Engineer: The target is the VapC45 PIN like domain-containing protein from Pseudomonadota.

Target sequence: MKVFVDHNISPHLARGLHCILAPEGHTVTALEDKFDRGVADATWIGQLGREGGWWVLTDDHRIKTRPPERAAWRAANMRGLFLAKGWRTLSTVTKAGRLLLSWSKFVDIDRVTTGAAMYEVPIGFNTGLRQLPF

Starting minibinder: SDPAEFARALAKQLLSEADEDDNADFDDKEKALVKAIANGDVDKAQEAARKLLDDDTTTTPASRRRRKLFIALARFFLKFRKYFSS

Here is the predicted structure of the unmutated complex.
């Protein structure tokens, strides 16, 4: 599973997850390790869409509410994991632990998600993912 | 030593989650691994990692999926063991 972590989330989170998950065949990439930090949303969304196979991990819900960003998302067939409220107050290491505990759920939806999609990641790792309208 | 420091902090976090009964259902091997890593006990962590990787006990599909996290952590620890000793 390939996961791209946007600039609103610590690149240390992405790099730490990658160290643990890469031997198991997953990829976790921080935005700043792939793009210039000032890159526009439409640019990285478009590029990831052309590459294919990416999920985006983000806590920026404006992507789903602003029409240009939604249109770019649909055009790229982008798939997103949107962190629910409450994640922002967690430490980087607490986020990492809960994301790892949720990781099997991400693998499950990856197998069945074939088009543009947005899922909400609840703060509890025993709770199912909720598909978001956009 | 970023990987070892990250892994020790992660182990402490996972151990804290295991102590909250409603949030995690870790078995004894999984708890032993994260406890040893969190405490910096490299010899116990190596023993716990080997026992976890050698476990052929049949489990539910859900248990097996969660076990993959601890398999990944066990393999990571064994690969980077020398960085945990310093």
């Amino acid at each position: 599973m390939k996961v791209f972590v946007d600039h609103n989330i610590s690149p240390h989170l992405a790099r730490g997850l990658h160290c643990i998950l890469a031997p198991e065949g997953h990829t976790v990439t921080a935005l700043e390790d792939k793009f210039d930090r000032g890159v526009a949303d439409a640019t990285w969304i478009g590029q990831l869409g052309r590459e294919g196979g990416w999920w985006v991990l983000t806590d920026d819900h404006r992507i789903k509410t602003r029409p240009p960003e939604r249109a770019a998302w649909r055009a790229a067939n982008m798939r997103g994991l949107f962190l629910a409220k409450g994640w922002r107050t967690l430490s980087t290491v607490t986020k990492a632990g809960r994301l790892l505990l949720s990781w099997s759920k991400f693998v499950d939806i990856d197998r069945v998600t074939t088009g543009a999609a947005m899922y909400e990641v609840p703060i509890g790792f025993n709770t199912g993912l909720r598909q978001l309208p956009f | 030593s970023d990987p070892a420091e990250f892994a020790r902090a992660l182990a402490k976090q996972l151990l804290s989650e295991a102590d909250e009964d409603d949030n995690a259902d870790f078995d004894d091997k999984e708890k032993a691994l994260v406890k040893a890593i969190a405490n910096g006990d490299v010899d116990k962590a190596q023993e716990a990692a080997r026992k976890l990787l050698d476990d052929d006990t049949t489990t539910t599909p859900a248990s097996r999926r969660r076990r993959k996290l601890f398999i990944a952590l066990a393999r990571f620890f064994l690969k980077f063991r020398k960085y945990f000793s310093s």

Analyst: All structures and effects on binding here are computed predictions, not laboratory measurements.

Engineer: The starting design is our reference. I'm worried that swapping F to S at position 6 might wreck binding. Should I be?

Analyst: Yes, binding is predicted to worsen. F6, in the binder's first helix, rests against the target's G16, I20 and A96. With serine, no reliable binding pose emerges, probably because a small polar group cannot cover that nonpolar patch.

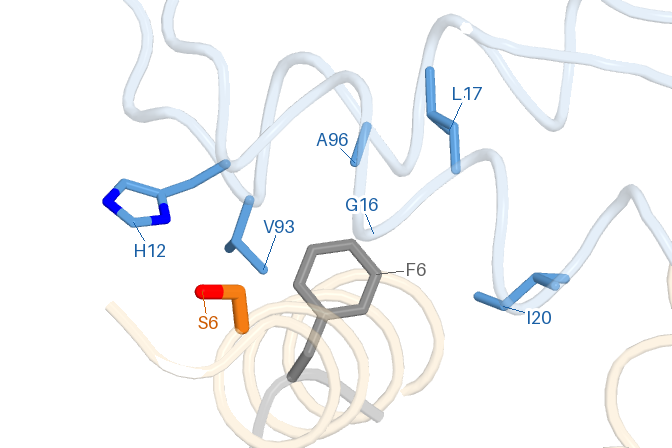
F to S at position 6, overlaid on the reference pose near target G16, I20 and A96, with the old side chain gray, the new orange and target residues blue. These views use one predicted model apiece and draw its polar contacts as dashes; the description keeps to bonds found in a majority of the models.

Engineer: Is binding preserved with R to Q at position 64?

Analyst: Yes, predicted binding is essentially preserved, and the reference stays. Neither side chain at this fourth-helix position steadily touches the target. The binder's R66 loses its contacts with target F125 and N126, which suggests they are dispensable.

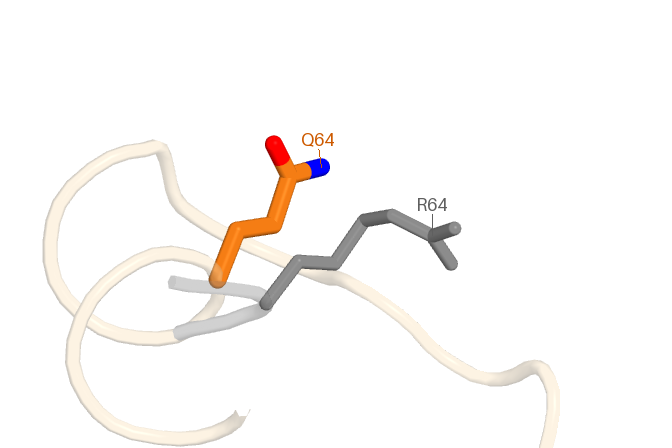
R to Q at position 64, with no target residue close enough to draw.

Engineer: Are Q to E at position 13, N to I at 23 and R to F at 66 harmful or helpful together?

Analyst: Harmful, the prediction says, with no dependable pose. In the reference, Q13 lies against target V93 and T94, hydrogen-bonding to the latter, while the loop residue N23 and R66 hydrogen-bond to target N126. Adding charge and replacing polar groups may both cost something, but the effects can't be separated.

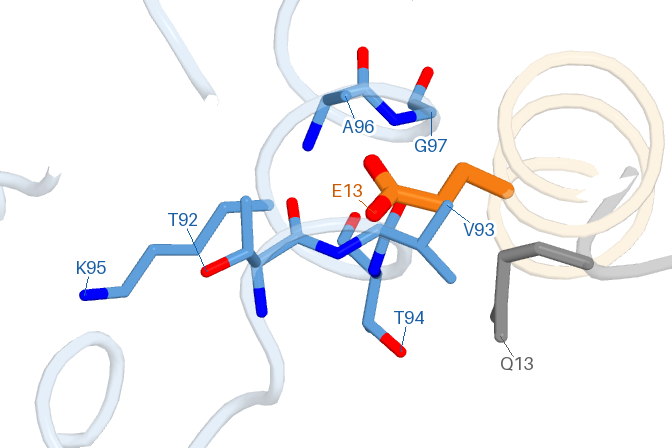
Q to E at position 13, overlaid on the reference pose near target V93 and T94.

Engineer: Say whether A to V at position 9, R to H at 66 and L to F at 69 hurt or help.

Analyst: They hurt predicted binding, and the pose becomes uncertain. The binder's A9 sits against target V93, and its L69 against L100 and L101. Bulkier replacements could crowd those sites, though the swap at 66 may contribute too.

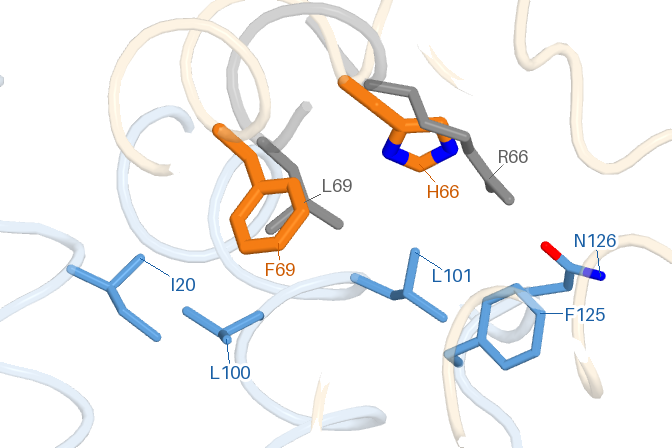
R to H at position 66 and L to F at 69, near target L100, L101, F125 and N126.

Engineer: Should I worry about E to Q at position 17, N to M at 23 and R to M at 65?

Analyst: Yes, binding is expected to weaken, and no convincing pose remains. The binder's E17 forms a salt bridge with target R98, and its R65 with D108. Neutral replacements cannot keep that pairing, a plausible cost, although position 23 changes as well.

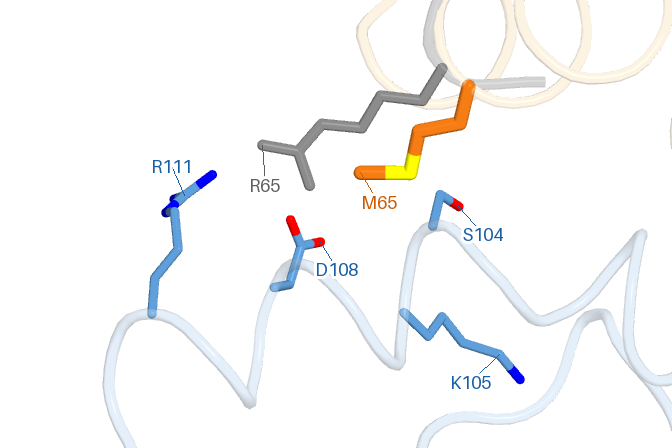
R to M at position 65, overlaid on the reference pose near target S104, D108 and R111.

Engineer: Does binding survive N to S at position 23, A to L at 24 and A to N at 72?

Analyst: It is predicted to survive and improve, so this becomes the reference. In the binder's loop, S23 keeps a hydrogen bond to target N126, and L24 reaches L101 as well as the F125 that alanine touched. In the fourth helix, A72 lay against target E24; N72 also contacts I20 and hydrogen-bonds to its backbone. These gains seem to outweigh R66 releasing F125 and N126, but no single swap can take credit.

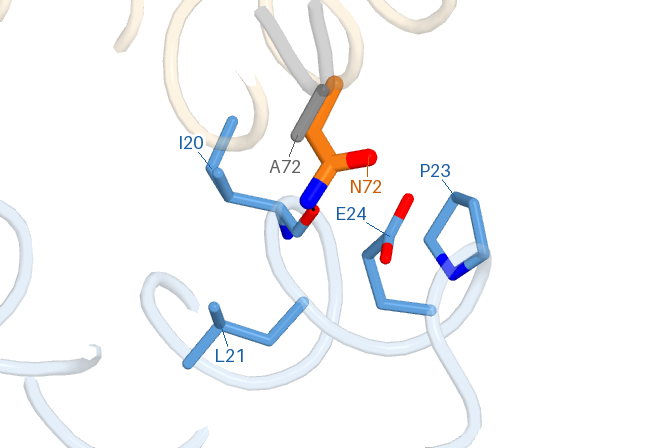
A to N at position 72, near target I20, L21, P23 and E24.

Engineer: Harmful or helpful: F to L at position 6, L to N at 10 and D to L at 21?

Analyst: Very harmful in the prediction, which finds no trustworthy pose. The binder's F6 covers target G16 and A96, and its L10 covers I20 and L100, while D21 only grazes F125 and N126. A smaller residue at 6 and a polar one at 10 may both undermine the hydrophobic packing.

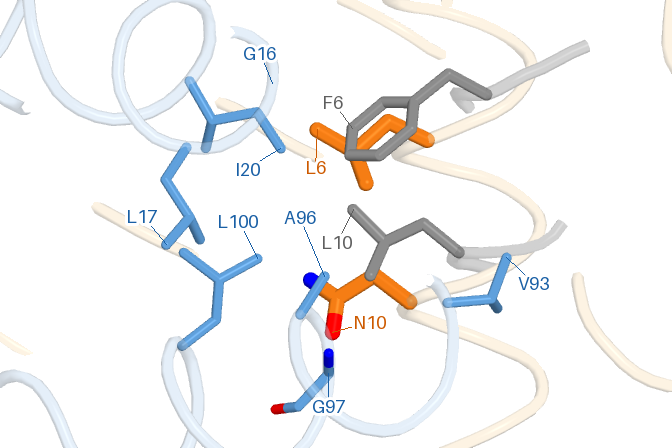
F to L at position 6 and L to N at 10, near target G16, I20, A96 and L100.

Engineer: Tell me whether L to D at position 73 hurts or helps.

Analyst: It hurts predicted binding badly, leaving the pose unresolved. The binder's L73 only brushes target I20, so lost contact alone explains little. A charge in these oily surroundings is probably costly, and aspartate may also destabilize the fourth helix.

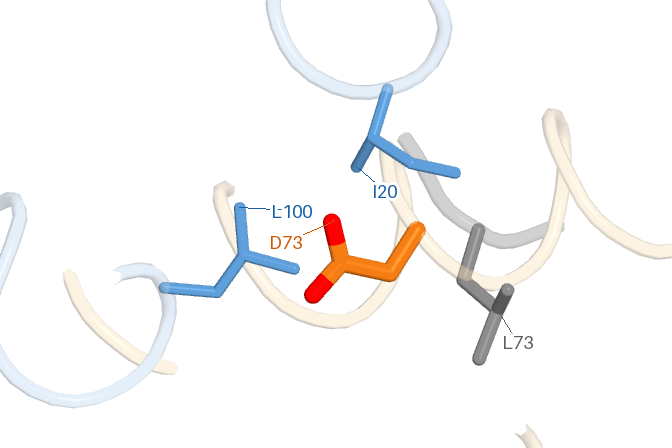
L to D at position 73, overlaid on the reference pose near target I20 and L100.

Engineer: Might D to A at position 21, L to A at 24 and N to M at 72 wreck binding?

Analyst: They are predicted to weaken it. Neither alanine holds a steady contact, so the binder's loop gives up leucine's packing on target L101 and F125. M72 touches target L21 and E24 but lacks the hydrogen bond to I20's backbone, and the binder's L10 also leaves I20. Any of these losses could matter.

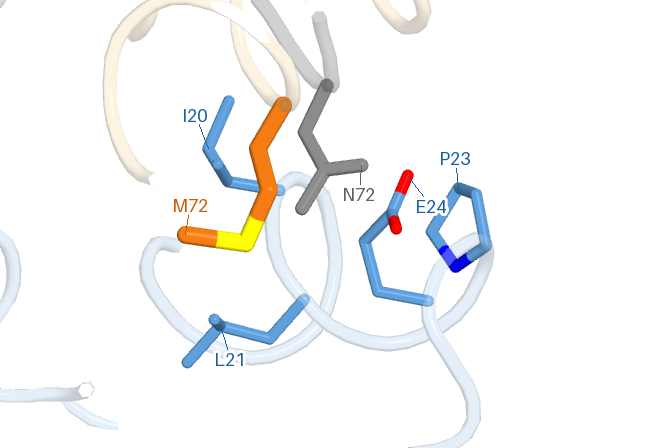
N to M at position 72, near target I20, L21, P23 and E24.

Engineer: Is binding preserved with L to M at position 69?

Analyst: No, the modelled binding is reduced. Methionine touches target L100 and L101 just as leucine does, but the binder's L10 loses I20 and its L24 loses L101. The longer, unbranched side chain may disturb the surrounding fit.

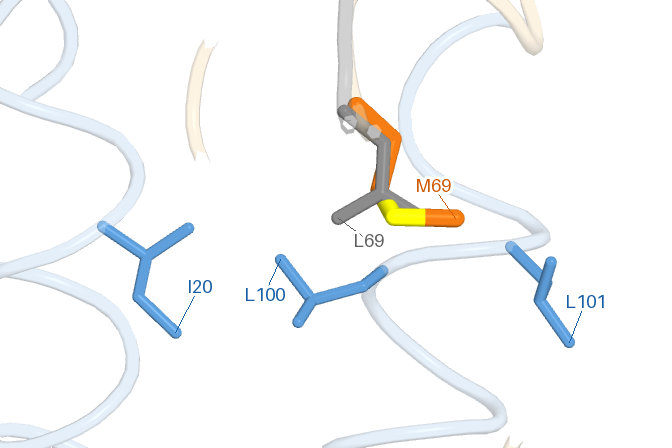
L to M at position 69, near target I20, L100 and L101.

Engineer: Are L to I at position 14, L to A at 24 and R to K at 65 harmful or helpful?

Analyst: Strongly harmful, by prediction, with no settled pose. In the reference, the binder's L14 and L24 both meet target L101, and R65 lies against S104 and pairs with D108. Two of these swaps are conservative, so shape and reach may matter, but trimming L24 clouds that reading.

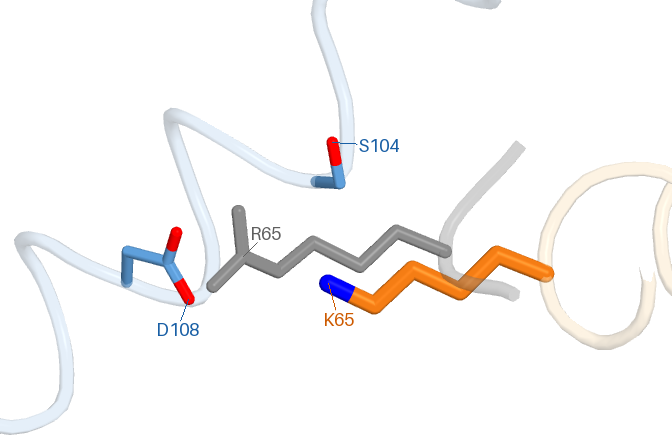
R to K at position 65, near target S104 and D108.

Engineer: Say whether F to L at position 76 hurts or helps.

Analyst: It helps predicted binding greatly and becomes the reference. Phenylalanine, in the fourth helix, touches target C19 and I20; leucine keeps only C19. Elsewhere, the binder's L10 gains A96, L14 gains G97, and R65 hydrogen-bonds to the backbone of S104. Meanwhile its F6 leaves A96, L10 leaves I20 and L69 leaves L100. The smaller side chain likely lets the helices settle into a better fit.

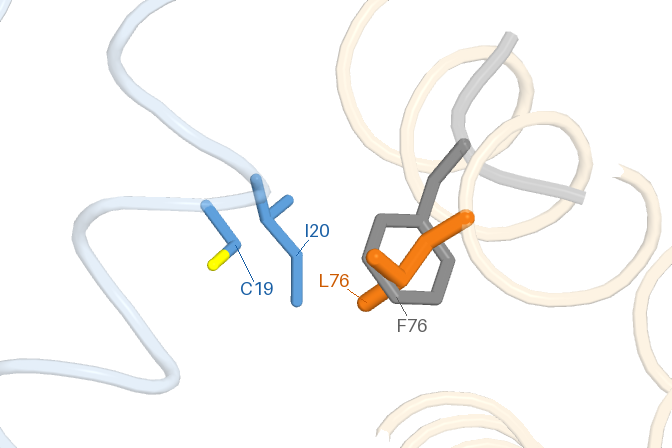
F to L at position 76, near target C19 and I20.

Engineer: I'm worried about A to I at position 9, D to Q at 21 and R to L at 66. Should I be?

Analyst: Yes, predicted binding declines. The binder's I9 keeps alanine's contact with target V93, which L10 now joins. Q21 rests on F125, which aspartate only grazed, and position 66 still just skims L101. These contacts don't explain the decline.

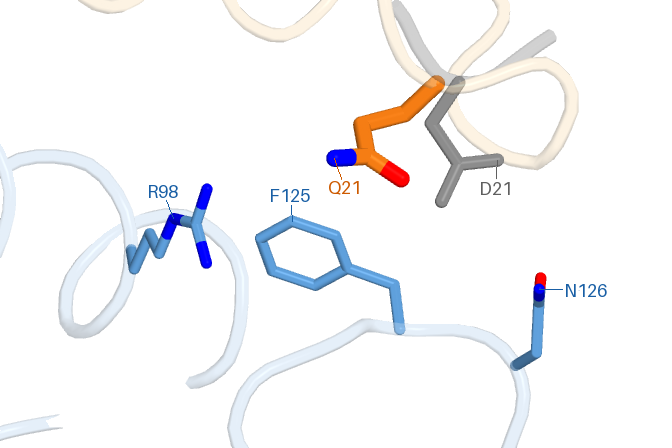
D to Q at position 21, near target R98, F125 and N126.

Engineer: Is binding preserved with Q to V at position 13?

Analyst: Yes, it is computed to be about the same, so the reference keeps glutamine. Valine still lies against target V93 and T94 without hydrogen-bonding to T94, so that bond appears optional. The binder's L10 takes over from A9 in touching V93.

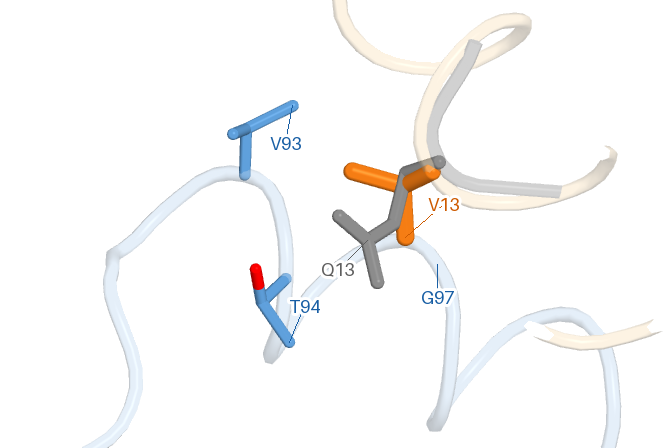
Q to V at position 13, near target V93, T94 and G97.

Engineer: Harmful or helpful: Q to V at position 13, K to R at 68 and L to F at 76?

Analyst: Very harmful to predicted binding, even though the binder's R68 adds a salt bridge to target E24, which lysine merely touched. F76 regains target I20, while the contacts that L10, L14 and R65 gained with L76 disappear. Since V13 was neutral alone, phenylalanine is the likeliest cause, though R68 isn't cleared.

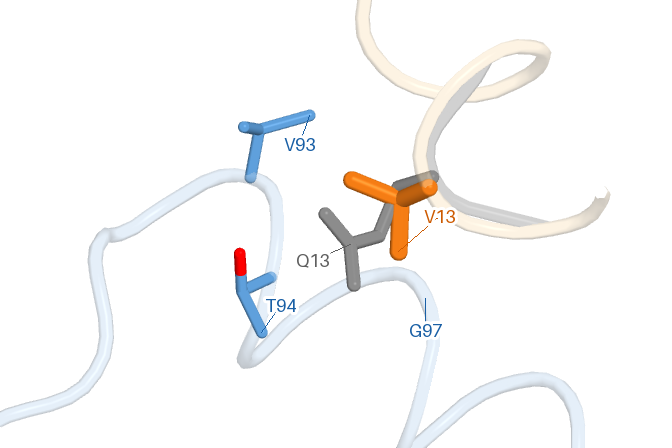
Q to V at position 13 in the combined variant, near target V93, T94 and G97.

Engineer: Do R to H at position 65, F to P at 70 and L to I at 73 hurt or help?

Analyst: They hurt predicted binding severely, and no credible pose emerges. The binder's R65 hydrogen-bonds to target S104, touches V107 and pairs with D108, all hard for the shorter histidine to match. F70 hardly reaches target L101, but proline could break the helix that also holds L73 against I20. The causes remain entangled.

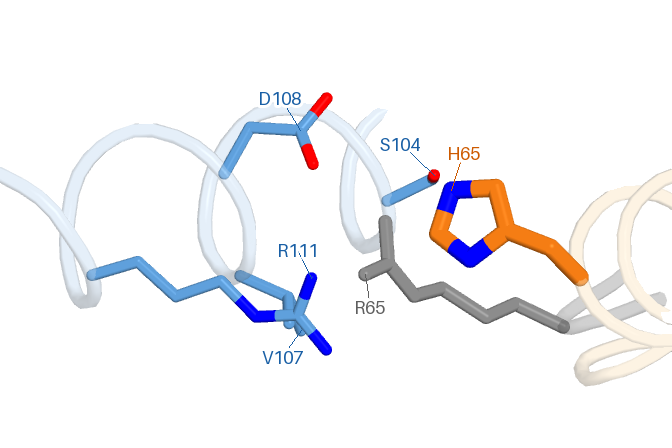
R to H at position 65, overlaid on the reference pose near target S104, V107, D108 and R111.

Engineer: Should I worry about Q to L at position 13, A to D at 32 and N to A at 72?

Analyst: Yes, predicted binding falls sharply, without a reliable pose. Alanine cannot reproduce the hydrogen bonds from the binder's N72 to target E24 and the I20 backbone. However, leucine might fit against T94 less well than valine, and D32 could disturb the second helix, where A32 has no steady target contact.

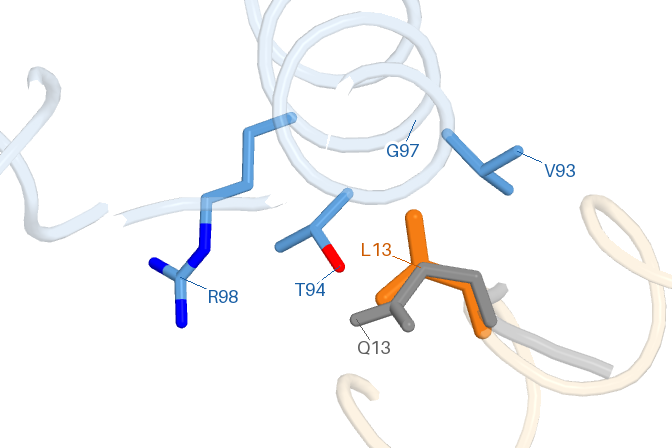
Q to L at position 13, near target V93, T94, G97 and R98.

Engineer: Which design comes out best?

Analyst: The one carrying N to S at position 23, A to L at 24, A to N at 72 and F to L at 76. It is predicted to bind far better than the start, with a confidently modelled interface.

Final sequence: SDPAEFARALAKQLLSEADEDDSLDFDDKEKALVKAIANGDVDKAQEAARKLLDDDTTTTPASRRRRKLFINLARLFLKFRKYFSS

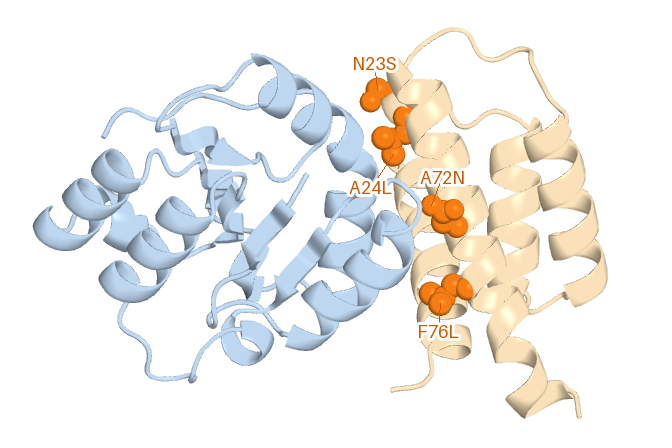
The final complex, with the target pale blue, the binder pale orange and side chains that differ from the start as orange spheres.

Engineer: What does this target want from a binder?

Analyst: The predictions favor well-fitted hydrophobic side chains against its helices: the binder's F6 at target G16, L10 and L14 along A96 to L101, L69 and L73 at I20, and leucine rather than phenylalanine at 76 against C19. The binder's loop adds L24 on F125 and F26 on L101.

Around that core, they favor keeping the binder's acidic E17 opposite R98, its long, basic R65 opposite S104 and D108, and hydrogen-bonding S23 and N72 facing N126 and the I20 backbone, though these were only changed in combinations. Glutamine or valine suits position 13. They argue against serine at 6, aspartate at 73, methionine at 69, and assuming that extra bulk or contact means a better fit.